# A nanobody against a glycoside hydrolase family 97 C-terminal domain

The binder covers a patch of beta strands and an adjoining polar loop on a glycoside hydrolase family 97 C-terminal domain-containing protein from Parabacteroides. All structures and effects on binding described here are computed predictions, not measurements.

Target sequence: MGKYAVVARRSGSDWYVSMLNAGDKKQISLPIDFLKNRKGYTATLYYQASEEKKDVVDTKKIRLENRNEVIIDLVGNSGCVLHFSILNFQ

Starting nanobody: QVQLQESGGGLVQAGGSLRLSCAASGSTISSYLMGWYRQAPGKQRELLASINSRGSTDYADSVKDRFTISRDNAKNTVYLQINSLKPEDTAVYYCNSENVKPTGGEYDYWGQGTQVTVSS

Structure prediction before any mutation:
Amino acid sequence: MGKYAVVARRSGSDWYVSMLNAGDKKQISLPIDFLKNRKGYTATLYYQASEEKKDVVDTKKIRLENRNEVIIDLVGNSGCVLHFSILNFQ
Amino acid sequence: QVQLQESGGGLVQAGGSLRLSCAASGSTISSYLMGWYRQAPGKQRELLASINSRGSTDYADSVKDRFTISRDNAKNTVYLQINSLKPEDTAVYYCNSENVKPTGGEYDYWGQGTQVTVSS
């Protein structure tokens, strides 16, 4: 009934945090202290575009400056993935 | 779901000061990263200041030393003190909670804005 999961996986320097909520809507607080040198990271959220079209994925950039945690408001029967990647651009 | 209401804007002479308020309802904001932005006509929205859950603050260089962000968790409110105002500071000022709402297309929470107009 209130089941949810938060699973963090590292791949090289990148982090992927999967958040799944099979229960009632829930606010998840994700501490990001695990990121060393946060200035070198870009964070991208992958999420379901609507409750009706759960196979349609959208994205949003999350600002990391001055941030200790990402607060995510998940509706029921929903999920998202937060991808932290090293910024490699000119 | 948090709802944000800005207030405290208005018409002020150059060199003057205002204190902007952002009252939050629907959720306690003590753990949120909160920010103040502004947008002048024809310009992009500009981040001015942020305050995190531990009280640490960060400022845009353009307003450093003139603007001060603060938080009163007992009142569920964030403030922006804006001093030594210039005509260039004329804009709509927005409060923002950078909570992520993945479903429904909404990404974070914004207030409706409060107009600040600085006359010369």
């Amino acid at each position: 009934m209130g089941k949810y999961a938060v699973v963090a996986r590292r791949s090289g320097s990148d982090w992927y945090v999967s958040m799944l909520n099979a229960g009632d809507k829930k606010q998840i607080s994700l501490p990001i202290d695990f990121l060393k040198n946060r200035k070198g990271y870009t964070a991208t959220l992958y999420y379901q575009a609507s409750e009706e079209k759960k196979d349609v994925v959208d994205t949003k950039k999350i600002r990391l400056e001055n941030r200790n945690e990402v607060i995510i408001d998940l509706v029921g029967n929903s999920g998202c993935v937060l991808h932290f990647s090293i910024l490699n651009f000119q | 779901q948090v709802q944000l209401q800005e207030s405290g804007g208005g018409l002020v002479q150059a060199g003057g000061s205002l204190r902007l308020s952002c009252a939050a309802s629907g959720s306690t904001i003590s753990s949120y990263l909160m920010g103040w932005y502004r947008q002048a006509p024809g310009k992009q929205r500009e981040l001015l200041a942020s305050i995190n859950s531990r009280g640490s603050t960060d400022y845009a260089d353009s307003v450093k030393d003139r603007f001060t962000i603060s938080r009163d968790n007992a009142k569920n409110t964030v403030y922006l003190q804006i001093n030594s105002l210039k005509p260039e500071d004329t804009a709509v000022y927005y409060c923002n909670s950078e909570n992520v709402k993945p479903t429904g297309g909404e990404y974070d929470y914004w207030g409706q804005g409060t107009q600040v107009t600085v006359s010369s």

Numbering is sequential along each chain and follows no antibody scheme. At the start, the binder's CDR2 gathers around target N66, while CDR3 lies over the strands carrying L45, Y47 and I72. Every mutation is on the binder, and each mutant is compared with the working design, the best one so far.

## The N66 loop and the K60 flank

S53->Y is evaluated for its effect on binding, and the prediction is strongly unfavorable. This CDR2 serine hydrogen-bonds to target E69, whereas the mutant has no reliable placement on the target. Tyrosine keeps a hydroxyl, but probably holds it too far out on too bulky a ring.

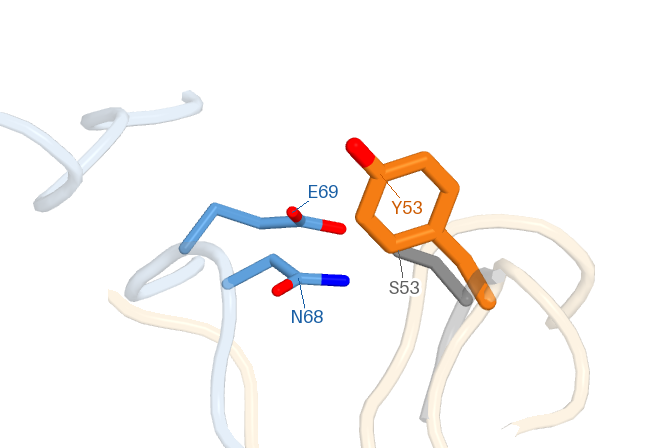
S53->Y laid onto the earlier pose near target N68 and E69, with the old side chain gray, the new one orange and target residues blue. Dashes in these pictures mark polar contacts in a single prediction; only those that persist from model to model count as bonds in the text.

With Y107->W, predicted binding goes down. The CDR3 tyrosine rests against target Y47 and K60, and tryptophan leaves the docking uncertain. The larger ring may fit that surface poorly.

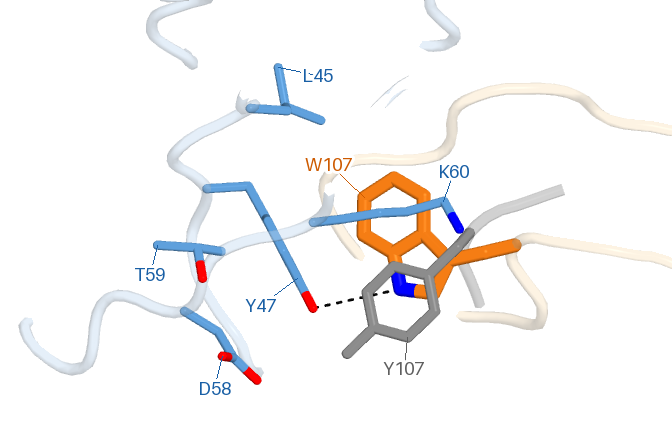
Y107->W beside target L45, Y47 and K60.

Under L33->Y, the interface is expected to become much weaker. The CDR1 leucine sits against target N66 and R67, and with tyrosine no clear binding mode emerges. A longer, rigid side chain plausibly crowds the loop.

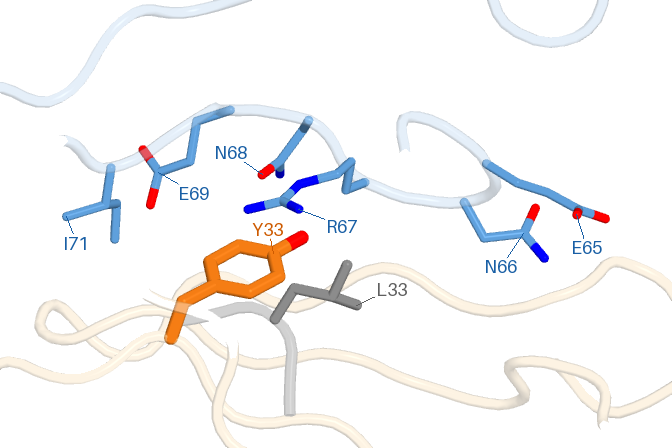
L33->Y beside target N66, R67 and N68.

Upon S53->D, the complex is predicted to form far less readily. Aspartate puts a negative charge where serine bonds to target E69, so repulsion is a likely cause, though the mutant's placement is too uncertain to confirm it. Together with the tyrosine result, this suggests a site for a small, neutral hydrogen-bond donor. The starting nanobody remains the working design.

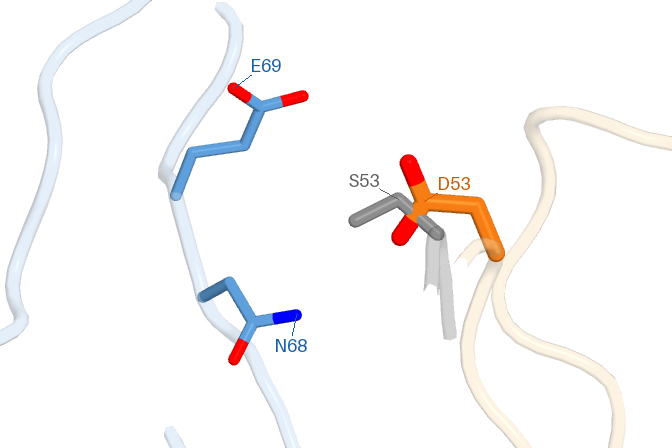
S53->D near target N68 and E69.

## CDR3 and the target's strands

T103->A renders the binder more potent in the prediction. Threonine lies against target V75, while alanine touches Y47 instead, and the backbones of binder K101 and P102 gain hydrogen bonds to target K60. Removing the branched side chain may let CDR3 settle differently against the strands. The mutation is carried forward.

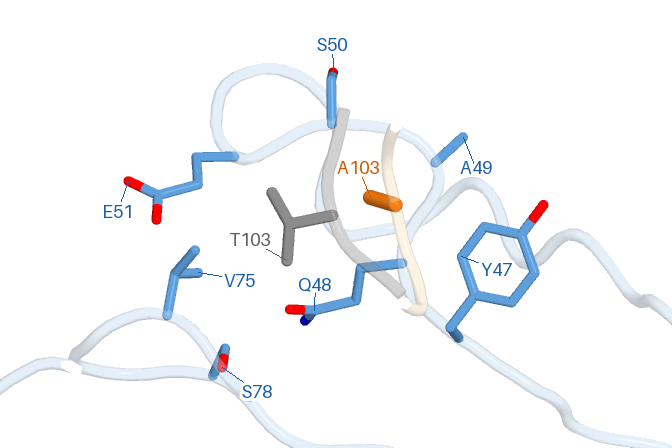
T103->A with target Y47, Q48, A49 and V75.

The binder with Y107->V is predicted to underperform the working design. By now the tyrosine only grazes target K60 and K61, yet valine leaves the complex poorly defined. Such light contact does not explain the loss.

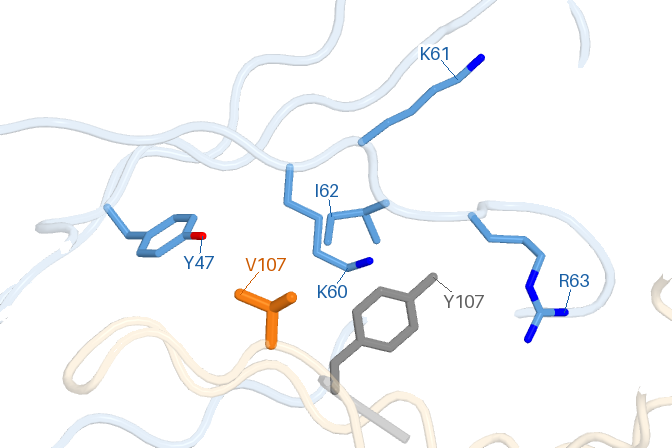
Y107->V beside target Y47, K60 and K61.

Y32->M, A103->T and D108->Y are evaluated together, and the computed call is strongly unfavorable. Binder Y32 in CDR1 hydrogen-bonds to target Q27 and leans on I71, A103 touches target Y47, and D108 has no lasting partner. The mutant finds no dependable orientation. Methionine cannot replace the tyrosine hydroxyl, and threonine undoes the earlier gain, but the blame cannot be divided from this result.

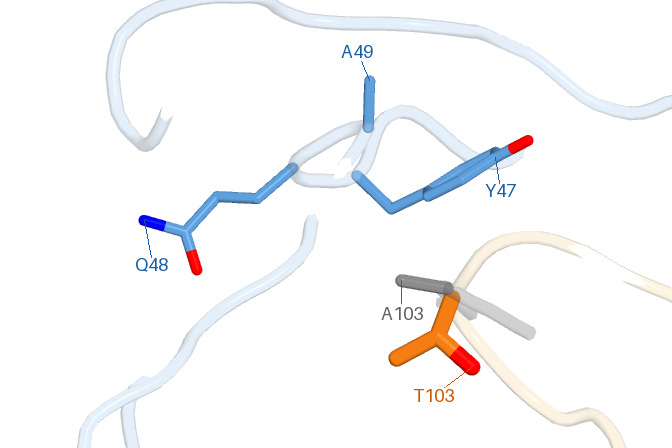
A103->T near target Y47, Q48 and A49.

With S50->T, R54->T and P102->R, predicted binding drops sharply. In CDR2, S50 hydrogen-bonds to target N66, and R54 touches N68 and forms a salt bridge with D33. In CDR3, P102 nestles among target L45, Y47, I72 and L74. The mutant cannot be placed with confidence. A charge in that hydrophobic patch is a plausible liability, although any of the three mutations could contribute.

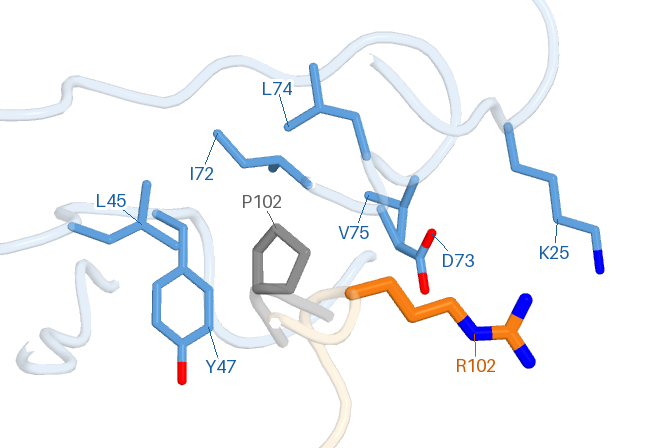
P102->R with target L45, Y47, I72 and L74.

Under D108->Y alone, the modelled interface is neither clearly stronger nor weaker. Where aspartate has no stable contact, tyrosine just brushes target R63 and R67. Binder Y32 gains packing against Q27, but S53 loses a hydrogen bond to target N68 and A103 leaves Y47. These changes may cancel, and the working design still carries only T103->A.

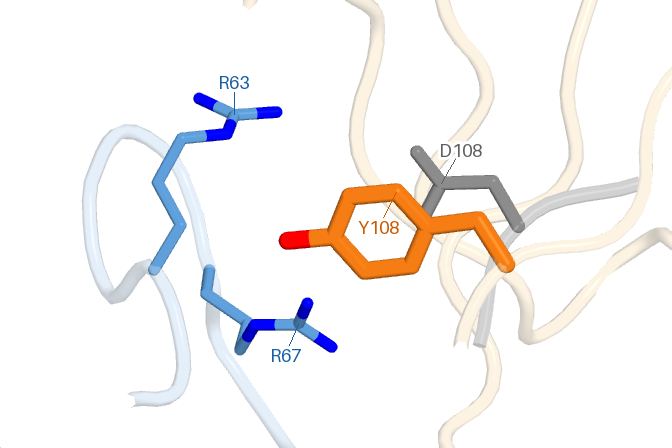
D108->Y near target R63 and R67.

Upon T57->A, Y107->V and D108->Y together, the complex is predicted to form more readily. Binder position 57 in CDR2 only skims target N66, before and after. V107 now sits against target K60, while Y108 lies on I62 and hydrogen-bonds to the R63 backbone. Binder Y32 gains packing on Q27, while the S53 bond to N68, the R54 salt bridge and the A103 contact with Y47 all go.

Separately, Y107->V is unfavorable and D108->Y neutral. One reading is that the smaller valine lets the neighboring tyrosine reach the target, but T57->A is never tested alone and may matter too. All three mutations join the working design.

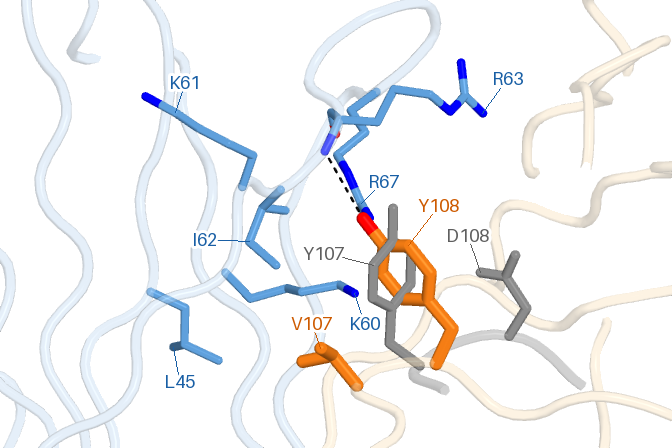
Y107->V and D108->Y with target K60, I62 and R63.

## The CDR3 flank and the hydrophobic patch

S50->W, D58->S and V107->W render the binder far less potent by prediction. Binder S50 and D58 both engage target N66, and V107 rests on K60. With the mutations, no convincing complex emerges. Two large rings could crowd the interface, and tryptophan at 107 has already fared poorly in the starting design, but no single cause is isolated here.

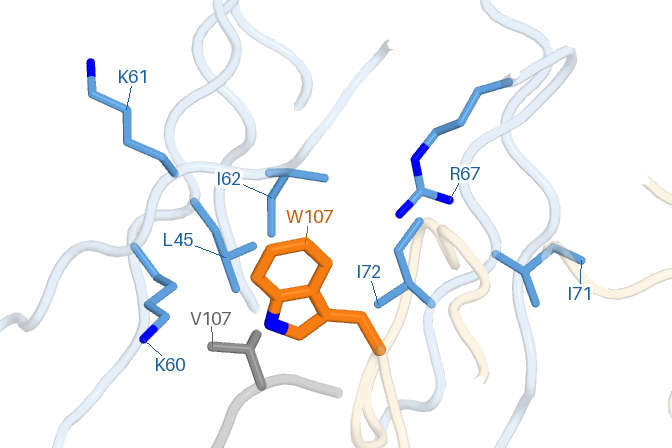
V107->W laid onto the earlier pose near target L45, K60 and I62.

The binder with Y108->F is expected to bind less well than the working design. Phenylalanine lacks only the hydroxyl, yet both the hydrogen bond to the target's R63 backbone and the steady packing on I62 disappear. The hydroxyl appears to hold the ring in place, so in this setting an aromatic ring alone seems insufficient.

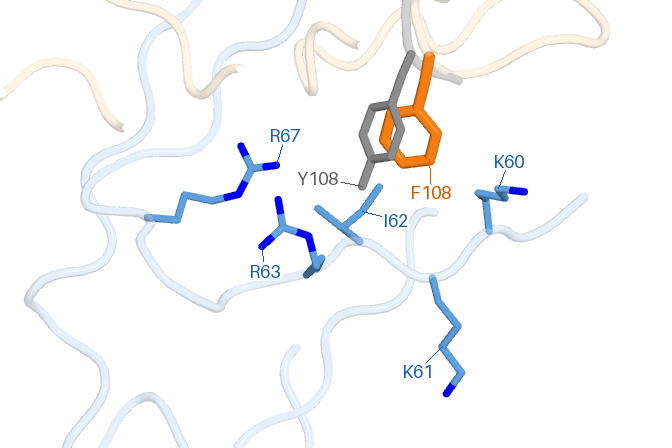
Y108->F beside target I62, R63 and R67.

P102->W is evaluated on its own, and the prediction is strongly unfavorable. Proline fits against target Y47, I72, L74 and C80, while the tryptophan mutant has no well-defined position on the target. As with the earlier arginine, the replacement is much larger and removes proline's restraint on the backbone. The patch probably needs a compact shape as much as a hydrophobic one.

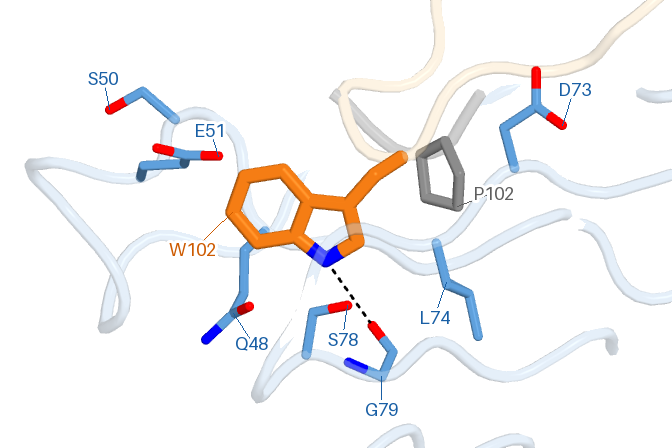
P102->W near target D73, L74 and S78.

## CDR2 around N66

With S50->R, predicted binding falls steeply. Serine hydrogen-bonds to target N66, with a backbone bond in support, and arginine leaves the docking unresolved. Its long side chain may not fit, and its charge would sit near target R63.

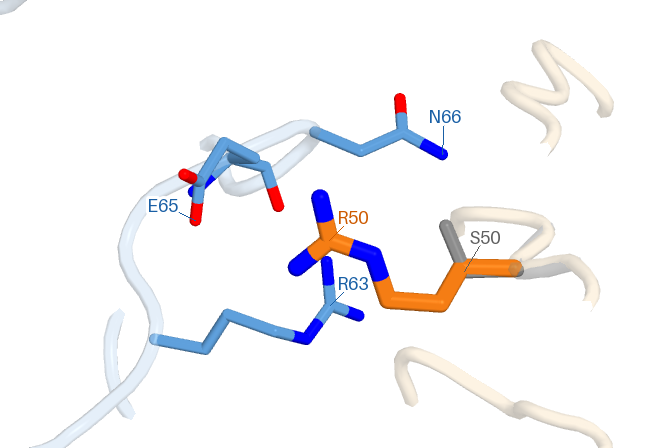
S50->R laid onto the earlier pose near target R63, E65 and N66.

Under R54->H, the interface is expected to become much weaker. Arginine lies along target N68, and the histidine mutant gives no trustworthy arrangement. A short ring may not reproduce arginine's flexible reach, though this modest contact hardly explains so large a loss.

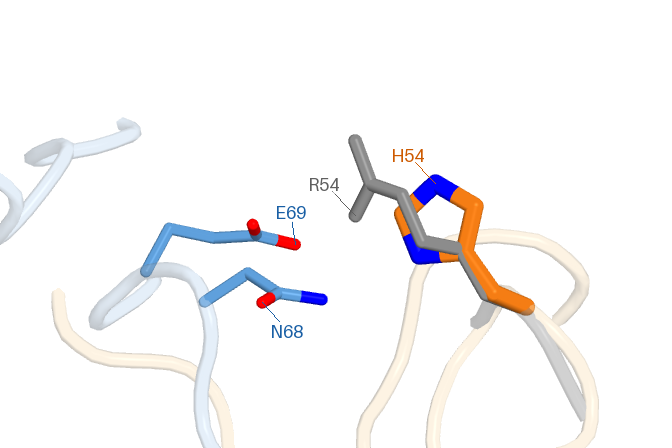
R54->H laid onto the earlier pose near target N68 and E69.

Upon S56->R, the complex is predicted to form more readily. Both residues hydrogen-bond to target N66 through the backbone, and the arginine side chain adds no contact of its own. Binder S53 regains its bond to target N68, while S50 loses its backbone bond to N66. A small adjustment of CDR2 may be responsible, but the contacts leave the cause open. The mutation is kept.

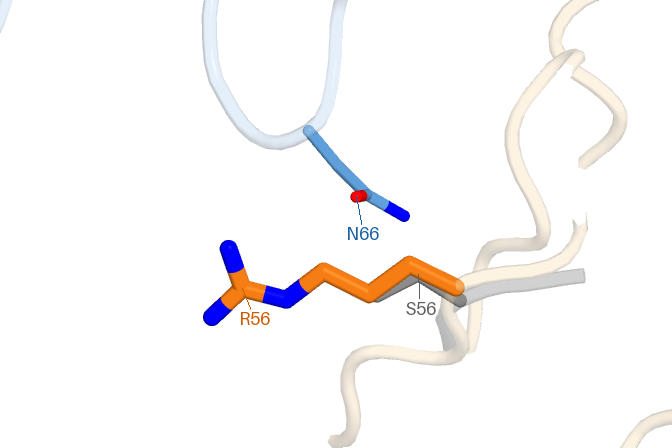
S56->R beside target N66.

S50->T renders the binder much less potent in the prediction. Threonine hydrogen-bonds to the backbone of target N66 in place of serine's side-chain bond, and the whole binder shifts. Binder K101 and P102 gain backbone bonds to target K60, but Y32 loses target I71, L33 loses N66 and framework L47 loses R63. Every larger residue tried at position 50 appears in a much poorer mutant, suggesting that even an added methyl group is too much. Serine stays.

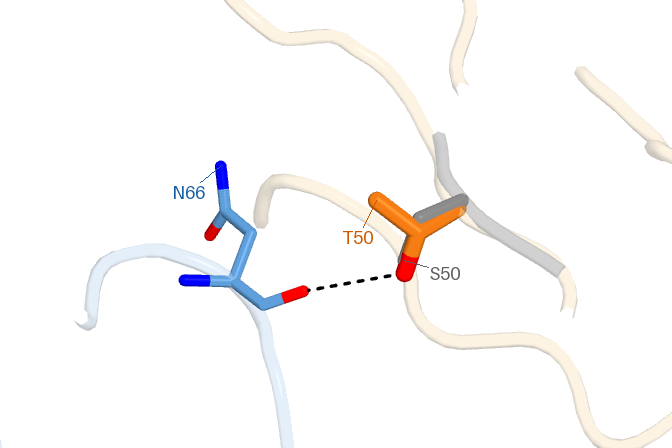
S50->T beside target N66, with the old binder laid onto the new pose.

## The interface as a whole

The best design carries S56->R, T57->A, T103->A, Y107->V and D108->Y. It is predicted to bind far better than the starting nanobody, and its interface is modelled with confidence.

Final nanobody: QVQLQESGGGLVQAGGSLRLSCAASGSTISSYLMGWYRQAPGKQRELLASINSRGRADYADSVKDRFTISRDNAKNTVYLQINSLKPEDTAVYYCNSENVKPAGGEVYYWGQGTQVTVSS

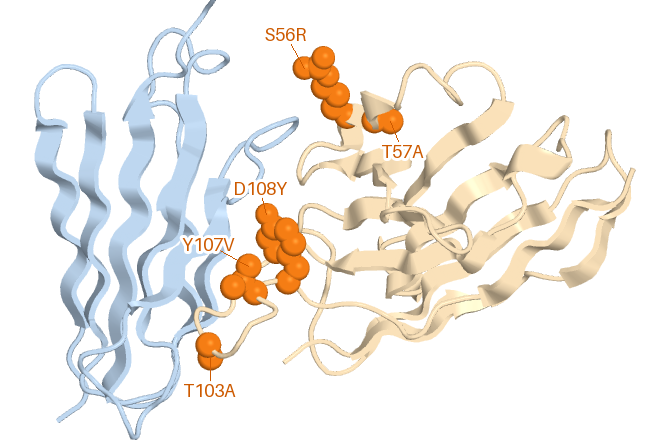
The final complex, with the target pale blue, the binder pale orange and the side chains that differ from the start as orange spheres.

At the target's N66 to E69 stretch, the predictions favor a close-fitting polar network: small serines at binder positions 50 and 53, supported by L33, N52, R54, R56 and D58. On either side, binder Y32 engages target Q27 and I71, and E98 forms salt bridges with target R63 and R67. The contacts of N52 and E98 persist from the start, but neither residue is tested by mutation.

On the strands, the predictions favor compact hydrophobic side chains. Binder V100, also untested, pairs its backbone with target I71 and D73, while P102 covers the patch around L45, Y47, I72 and L74. Alanine is preferred to threonine at 103. Valine at 107 is favored only in the combination with A57 and Y108, where the tyrosine reaches target I62 and the R63 backbone.

The predictions argue against added bulk at binder positions 33, 50, 53 and 102, an acidic residue facing target E69, histidine at 54, tryptophan at 107 and removal of the Y108 hydroxyl.